Minibinder variants against a Vibrio 2-aminoethylphosphonate uptake and metabolism regulator

Target sequence: MAKLQNRVPKTELVRARSILATKQASELLDLPPFSDVFHIERVRYLEDRPVVYVTNYIRPEMVPTLLENDLTQSLTDLYREQFGLVYCQTRYRVSTTSLLGEMAQALRATAGSPAMLVERLNYDQDGNLIDCDLEYWRHDALSIESLATLKR

Starting binder sequence: DEDEDVEVEIKVKVKAKDGRKAVVEIEVNFGNVVSEEEVEIVLDVVLAIAAEIVFHYPGVTIEIIIRMSLRKKK

The two are predicted to dock like this:
Amino acid sequence: MAKLQNRVPKTELVRARSILATKQASELLDLPPFSDVFHIERVRYLEDRPVVYVTNYIRPEMVPTLLENDLTQSLTDLYREQFGLVYCQTRYRVSTTSLLGEMAQALRATAGSPAMLVERLNYDQDGNLIDCDLEYWRHDALSIESLATLKR
Amino acid sequence: DEDEDVEVEIKVKVKAKDGRKAVVEIEVNFGNVVSEEEVEIVLDVVLAIAAEIVFHYPGVTIEIIIRMSLRKKK
């Protein structure tokens, strides 16, 4: 295990909870008013440098016991192993945004700094929408290698 | 026999902010002998390229759609 420490990505859990869906989550997940969602926020690091802030909004009925797990591990693996869910379609929307507040601080960036926003909608084998993810990437962290290392 | 292959379709669309549509649609079909790892590599390349595009052309949005299906065995 020590042999992997030089290149090992680290995931830090900022918070995870059940909330009433935000306007953003409701629109992305096409939810009725006052729906509950799991809201997970994580920061991923490469060699002690924070590179991406990830916000996950997940339909609780798809993964009812999800929050009882170690959420620093792969959510995709958890979905498959515990709930039998496999992504069959993924839709990405890539744009730029500005880092604000807690996200800027967590990424060790000046507030207002530019970042890439990757919005992801994930669908299961039956075409049901499972979750949406918002990934806020530092500009200087985007490369084929960093994407591959973080096991997106 | 090749009936166990994963079929993958990747479509990429580029949209301009000002309402003018610059649509680039790239369809990639992996009809045979394609691993999930190979699909992830292609996705990583596409996302890295998308990053370069959106930072160099403010207001551009890129939409990427990936579909995966299993072919049935004979």
């Amino acid at each position: 295990m020590a042999k992997l420490q030089n290149r090992v990505p680290k995931t830090e859990l900022v918070r995870a909870r059940s909330i009433l869906a935000t306007k953003q989550a409701s629109e992305l997940l096409d939810l009725p008013p006052f729906s509950d969602v799991f809201h997970i926020e994580r920061v991923r690091y490469l060699e002690d440098r924070p590179v991406v802030y990830v916000t996950n909004y997940i339909r609780p009925e798809m993964v009812p016991t999800l929050l009882e797990n170690d959420l620093t591990q792969s959510l995709t693996d958890l979905y498959r192993e515990q709930f039998g869910l496999v992504y069959c379609q993924t839709r990405y929307r890539v744009s730029t945004t500005s880092l604000l507040g807690e996200m800027a601080q967590a990424l060790r960036a000046t507030a207002g700094s530019p970042a890439m926003l990757v919005e992801r909608l994930n669908y299961d084998q039956d075409g049901n929408l499972i979750d949406c993810d918002l990934e806020y990437w530092r500009h200087d962290a985007l490369s084929i290698e960093s994407l591959a290392t973080l096991k997106r | 026999d090749e009936d166990e292959d994963v079929e993958v379709e990747i479509k990429v669309k580029v949209k301009a902010k000002d309402g003018r549509k610059a649509v680039v649609e790239i369809e990639v079909n992996f009809g045979n002998v394609v691993s999930e790892e190979e699909v992830e590599i292609v996705l990583d390349v596409v996302l890295a390229i998308a990053a370069e595009i959106v930072f160099h052309y403010p207001g551009v949005t890129i939409e990427i759609i990936i579909r995966m299906s299993l072919r049935k065995k004979k």

All structures and binding changes here were predicted by a computational model, not measured.

The first variant put leucine in place of the binder's Ala51, methionine in place of Ile62 and arginine in place of Ile66. Ala51, on the helix, had touched target Met116 and Leu142. The isoleucines, on the third strand, had made backbone hydrogen bonds to target Val94 and Thr90, with Ile66 also against Tyr92. The variant showed greatly reduced predicted binding and could not be placed reliably. Crowding at 51 or a charge beside Tyr92 may have contributed.

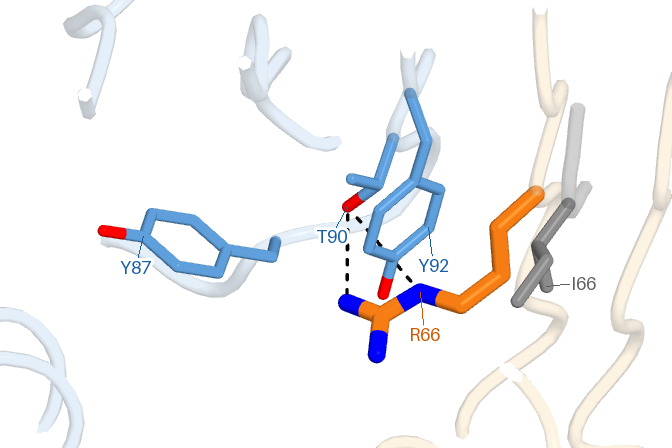
Arginine (orange) in place of binder Ile66 (gray), with target Tyr87, Thr90 and Tyr92 (blue). In every panel, a dashed line is a polar contact in that particular model; the description keeps to bonds found in a majority of the models.

Histidine went in place of both Val60, which had grazed target Val94 and Ser95, and Arg67, which had hydrogen-bonded to target Gln89. Checked in silico, this looked like a major downgrade. No dependable complex emerged, perhaps because histidine could not reproduce the bond to Gln89.

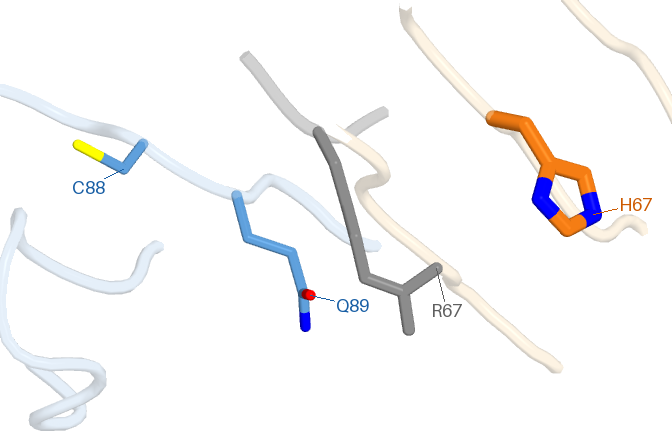
Histidine in place of Arg67, overlaid on the parent's pose, with target Cys88 and Gln89.

Next came methionine in place of Asp44, aspartate in place of Leu47 and valine in place of Phe55. These helix residues had touched target Leu147, Tyr92 and the patch around Met116 and His139, respectively. Together, the mutations appeared to strongly disfavor modelled binding. The pose was uncertain; burying a carboxylate and losing an aromatic ring were both plausible costs.

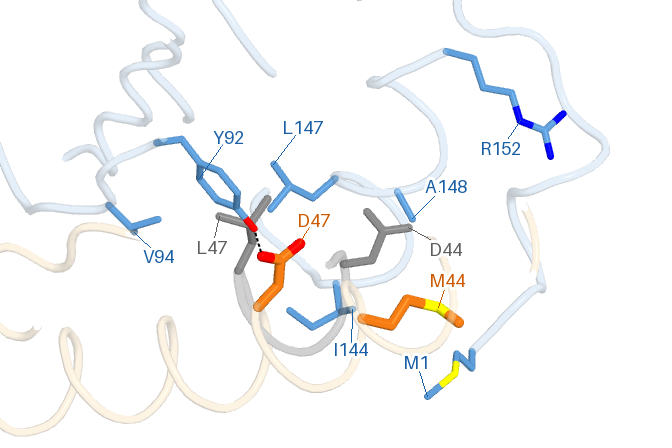
Aspartate in place of Leu47 and methionine in place of Asp44, with target Tyr92, Ile144 and Leu147.

Another variant had lysine in place of Leu47, methionine in place of Ile62 and valine in place of Ile65. The old residues had met target Tyr92, the Val94 backbone, and Gln89 and Arg91, respectively. Binding was expected to be weaker than the parent sequence's. Again no pose was trustworthy, consistent with position 47 tolerating neither charge.

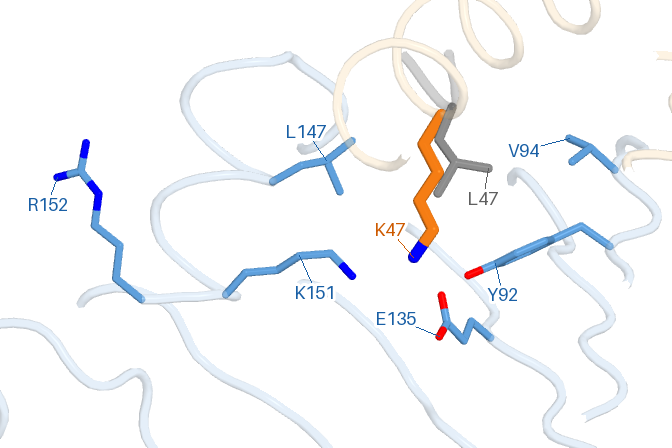
Lysine in place of Leu47, with target Tyr92, Val94 and Leu147.

Leucine in place of Ala50 was paired with serine in place of Ile66. Ala50 had rested on target Val94, and Ile66 on Tyr92. Predicted binding fell sharply, with no settled binding mode. Leucine may have been too large, and serine lacks the beta-branching that favors a strand.

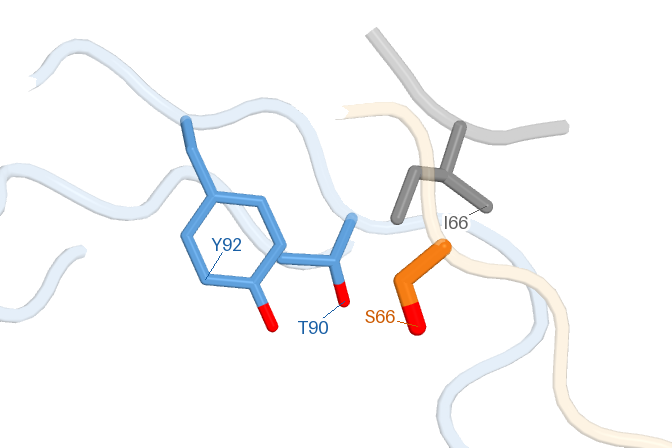
Serine in place of Ile66, with target Thr90 and Tyr92.

Tyrosine went in place of Ala51, which had faced target Met116 and Leu142, and glutamate in place of Ile65, which had lain on target Gln89 and Arg91. In silico, this was a large step down. The model found no convincing arrangement, which again suggested little room at 51, though glutamate could have shared the blame.

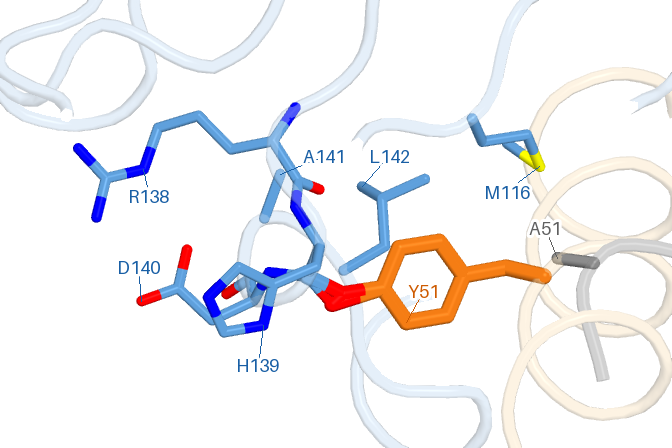
Tyrosine in place of Ala51, with target Met116, His139 and Leu142.

The next mutations were leucine in place of Phe55, histidine in place of Glu63 and glutamine in place of Arg67. Phe55 had covered target Thr96, Ala115, Met116 and His139, Glu63 had skimmed Arg91 and Tyr92, and Arg67 had bonded to Gln89. The set appeared highly unfavorable for predicted binding. No reliable pose remained, possibly because leucine could not cover the ring's patch.

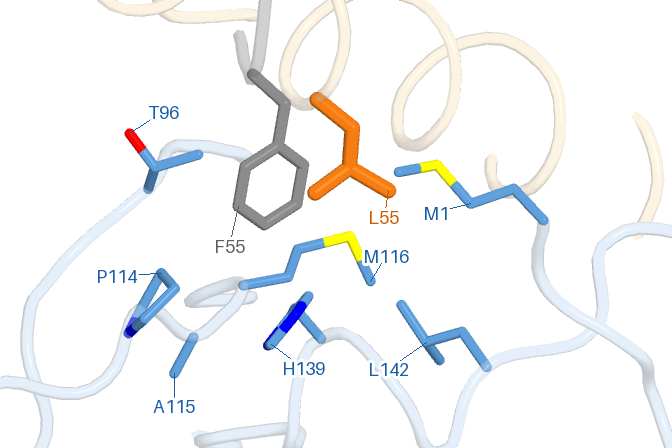
Leucine in place of Phe55, with target Thr96, Ala115, Met116 and His139.

Threonine went in place of both Ile66, which had paired with target Thr90 and touched Tyr92, and Leu70, which had no lasting contact. Binding was expected to be stronger than the parent sequence's, and both mutations were kept. Thr66 retained the strand pairing and added a hydrogen bond to the Thr90 backbone, while Thr70 made no steady contact. Binder Leu47 reached target Leu147, but Met68 lost its backbone bond to target Cys88. Threonine may have suited 66 by offering a hydroxyl while, unlike serine, staying beta-branched.

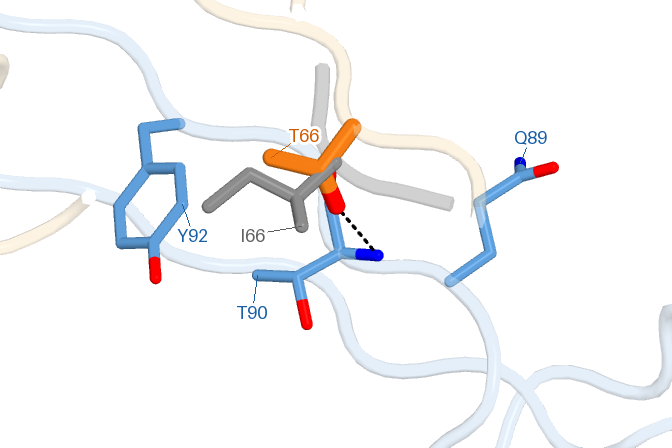
Threonine in place of Ile66, with target Gln89, Thr90 and Tyr92.

The following variant carried isoleucine in place of Asp44, tryptophan in place of Thr61 and tyrosine in place of Glu63. Asp44 had touched target Leu147, Thr61 had rested on Arg93, and Glu63 had brushed Tyr92 and Arg93. It showed reduced predicted binding. Ile44 spread over target Ile144, Leu147 and Ala148, and Tyr63 met Arg93, but Trp61 made only glancing contact and binder Leu47 left Leu147. Removing two acids from a binder facing basic residues may have outweighed the added packing.

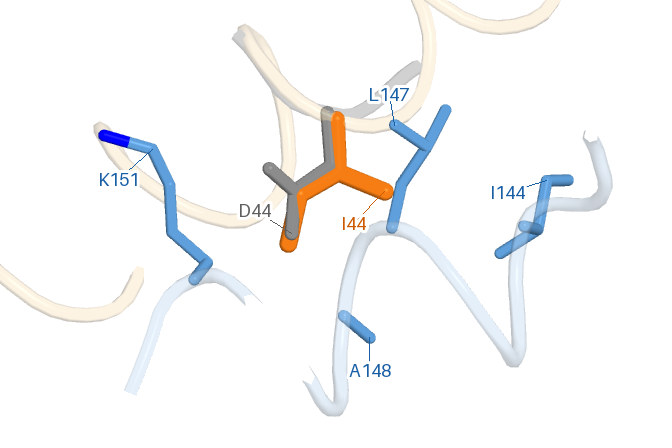
Isoleucine in place of Asp44, with target Ile144, Leu147, Ala148 and Lys151.

Glycine in place of Ala51, which had touched target Leu142, came with valine in place of Ile62, the backbone partner of target Val94. Checked in silico, this looked like an upgrade and became the parent sequence. Val62 kept the hydrogen bond, and Gly51 only grazed target Val94, Met116 and Leu142. Smaller side chains may have let the helix sit more comfortably, in keeping with the leucine and tyrosine results at 51.

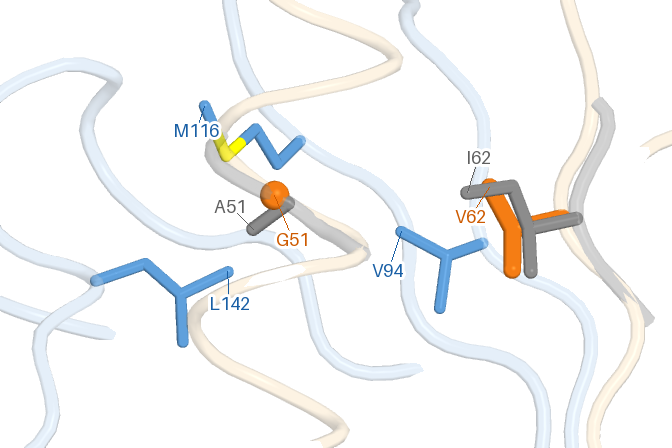
Valine in place of Ile62 and glycine in place of Ala51, with target Val94, Met116 and Leu142.

Isoleucine in place of Asp44 returned, with tyrosine in place of both Phe55 and Ile64. Asp44 had by now formed a salt bridge to target Lys151, Phe55 had touched Met116 and His139, and Ile64 had paired with and leaned on Tyr92. Together, the mutations appeared to weigh heavily against modelled binding. Both tyrosines kept the old contacts and Ile44 packed more widely, but Lys151 lost its salt bridges to binder positions 44 and 40, and binder Leu47 left Tyr92. The lost charge pairing was a likely cost.

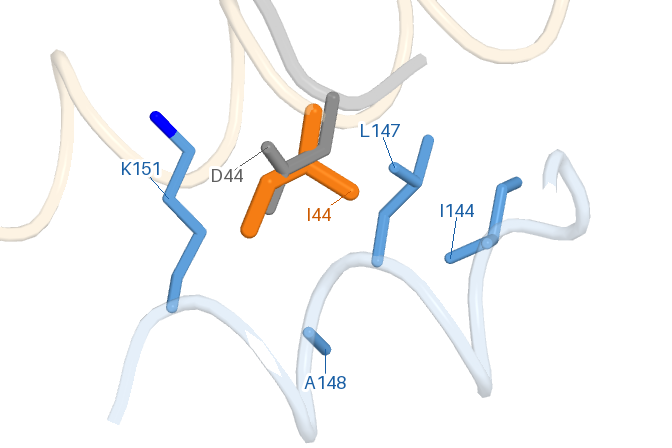
Isoleucine in place of Asp44, with target Ile144, Leu147, Ala148 and Lys151.

Isoleucine went in place of Leu47, which had spanned target Tyr92 and Leu147, and leucine in place of Phe55, which had lain on target Met116 and His139. Binding was expected to be much weaker than the parent sequence's. The binder shifted: Ile47 reached only Tyr92, Leu55 hardly met the target, and binder Glu40 lost its salt bridge. Shape, as well as hydrophobicity, seemed to matter along the helix.

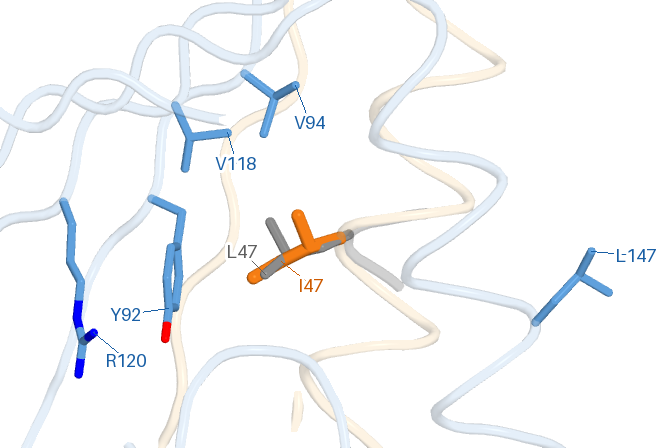
Isoleucine in place of Leu47, with target Tyr92, Val94 and Leu147.

Leucine in place of Val54 was combined with methionine in place of Ile65. Val54 had nestled against target Val94, Ser95, Thr96 and Met116, and Ile65 against Arg91. The variant showed far poorer predicted binding and no credible pose. Leucine may have overfilled a snug site, while methionine gave up beta-branching in the strand.

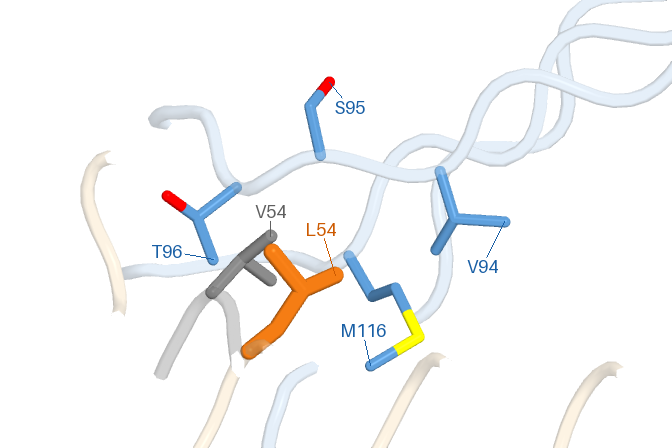
Leucine in place of Val54, with target Val94, Ser95, Thr96 and Met116.

Next were isoleucine in place of Leu43, valine in place of Thr61 and lysine in place of Met68. Leu43 had skimmed target Tyr92, Thr61 had rested on Arg93, and Met68 had no stable partner. In silico, this was an improvement, and all three were carried forward. Ile43 and Val61 kept the old contacts, and Lys68 restored the backbone bond to target Cys88, though binder Val54 left Met116. The longer strand pairing may have helped, but a backbone bond did not explain a preference for lysine.

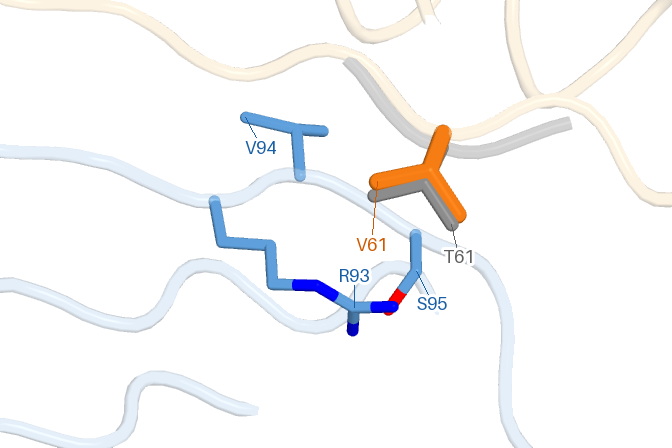
Valine in place of Thr61, with target Arg93, Val94 and Ser95.

Valine went in place of both Ile43 and Leu47, and glutamate in place of Ala50. Ile43 had brushed target Tyr92, Leu47 had bridged Tyr92 and Leu147, and Ala50 had touched Val94. The combination appeared to strongly disfavor predicted binding, and its placement was unreliable. Valine was perhaps too short at 47, and glutamate too large and polar beside Val94.

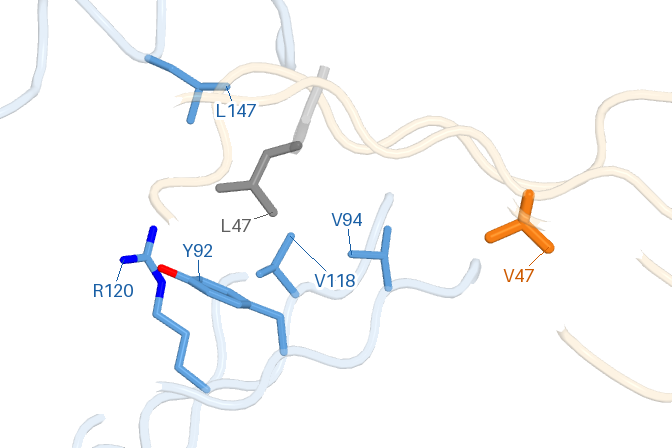
Valine in place of Leu47, overlaid on the parent's pose, with target Tyr92, Val94 and Leu147.

Alanine went in place of Val39 and Ile41, neither a steady contact, and asparagine in place of Arg67, which had bonded to target Gln89 while lying near target Arg91. Binding was expected to be stronger than the parent sequence's, so this variant succeeded it. Asn67 kept the hydrogen bond without the like-charge repulsion, a plausible benefit. Histidine and glutamine would also have eased that repulsion, so asparagine's geometry or the accompanying mutations may have mattered. The alanines made no lasting contact, though they could have steadied the helix.

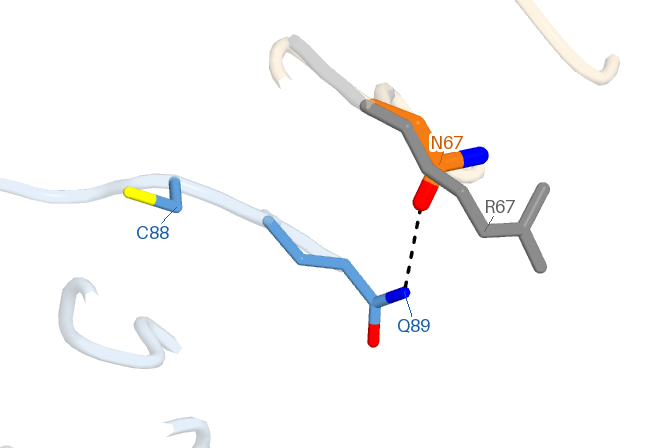
Asparagine in place of Arg67, with target Cys88 and Gln89.

Isoleucine in place of Ala48 came with leucine in place of Phe55 and glutamate in place of Lys68. Ala48 had touched target Ser143 and Ile144, Phe55 had touched Met116 and His139, and Lys68 had paired with Cys88. The variant showed reduced predicted binding. Ile48 additionally reached target Leu142 and Leu147, but Leu55 lost His139, and Glu68 touched Cys88 without the backbone bond. Those losses probably outweighed the gain.

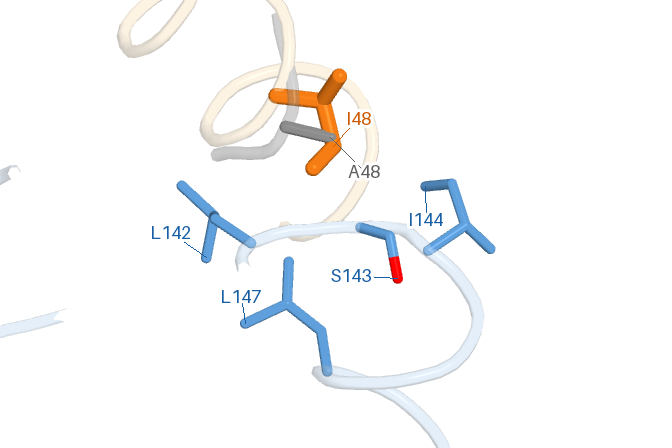
Isoleucine in place of Ala48, with target Leu142, Ser143, Ile144 and Leu147.

The best design was therefore the variant that introduced Ala39, Ala41 and Asn67, which also carried Ile43, Gly51, Val61, Val62, Thr66, Lys68 and Thr70. Its interface was modelled with confidence, and its predicted binding was far better than the starting design's.

Final sequence: DEDEDVEVEIKVKVKAKDGRKAVVEIEVNFGNVVSEEEAEAVIDVVLAIAGEIVFHYPGVVVEIITNKSTRKKK

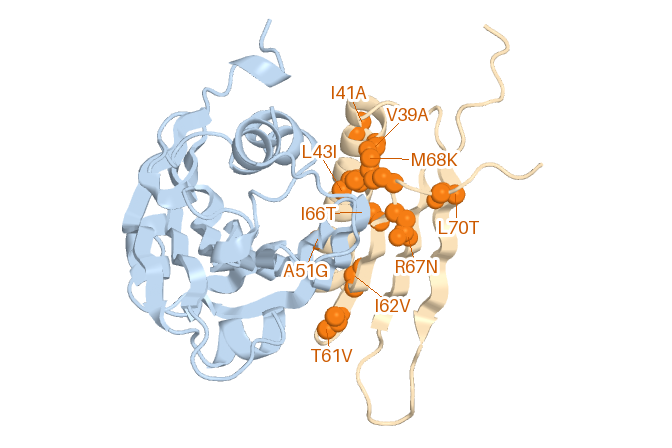
The final complex, with the target pale blue, the binder pale orange and side chains that differ from the start as orange spheres.

Every variant combined mutations, so preferences at single positions remained inferences. The predictions favored a binder strand whose positions 62, 64, 66 and 68 made backbone bonds to target Val94, Tyr92, Thr90 and Cys88. They favored beta-branched side chains at 61, 62 and 64 to 66, and a neutral hydrogen-bonding asparagine at 67, facing target Gln89.

On the binder helix, they favored an acid at 44 for target Lys151, leucine at 47 between Tyr92 and Leu147, small residues at 48, 50 and 51, valine at 54 against Val94 to Thr96, and phenylalanine at 55 on Met116 and His139. They argued against charged or beta-branched residues at 47, added bulk at 50, 51 or 54, losing the ring at 55, and trading the acid at 44 for more hydrophobic contact.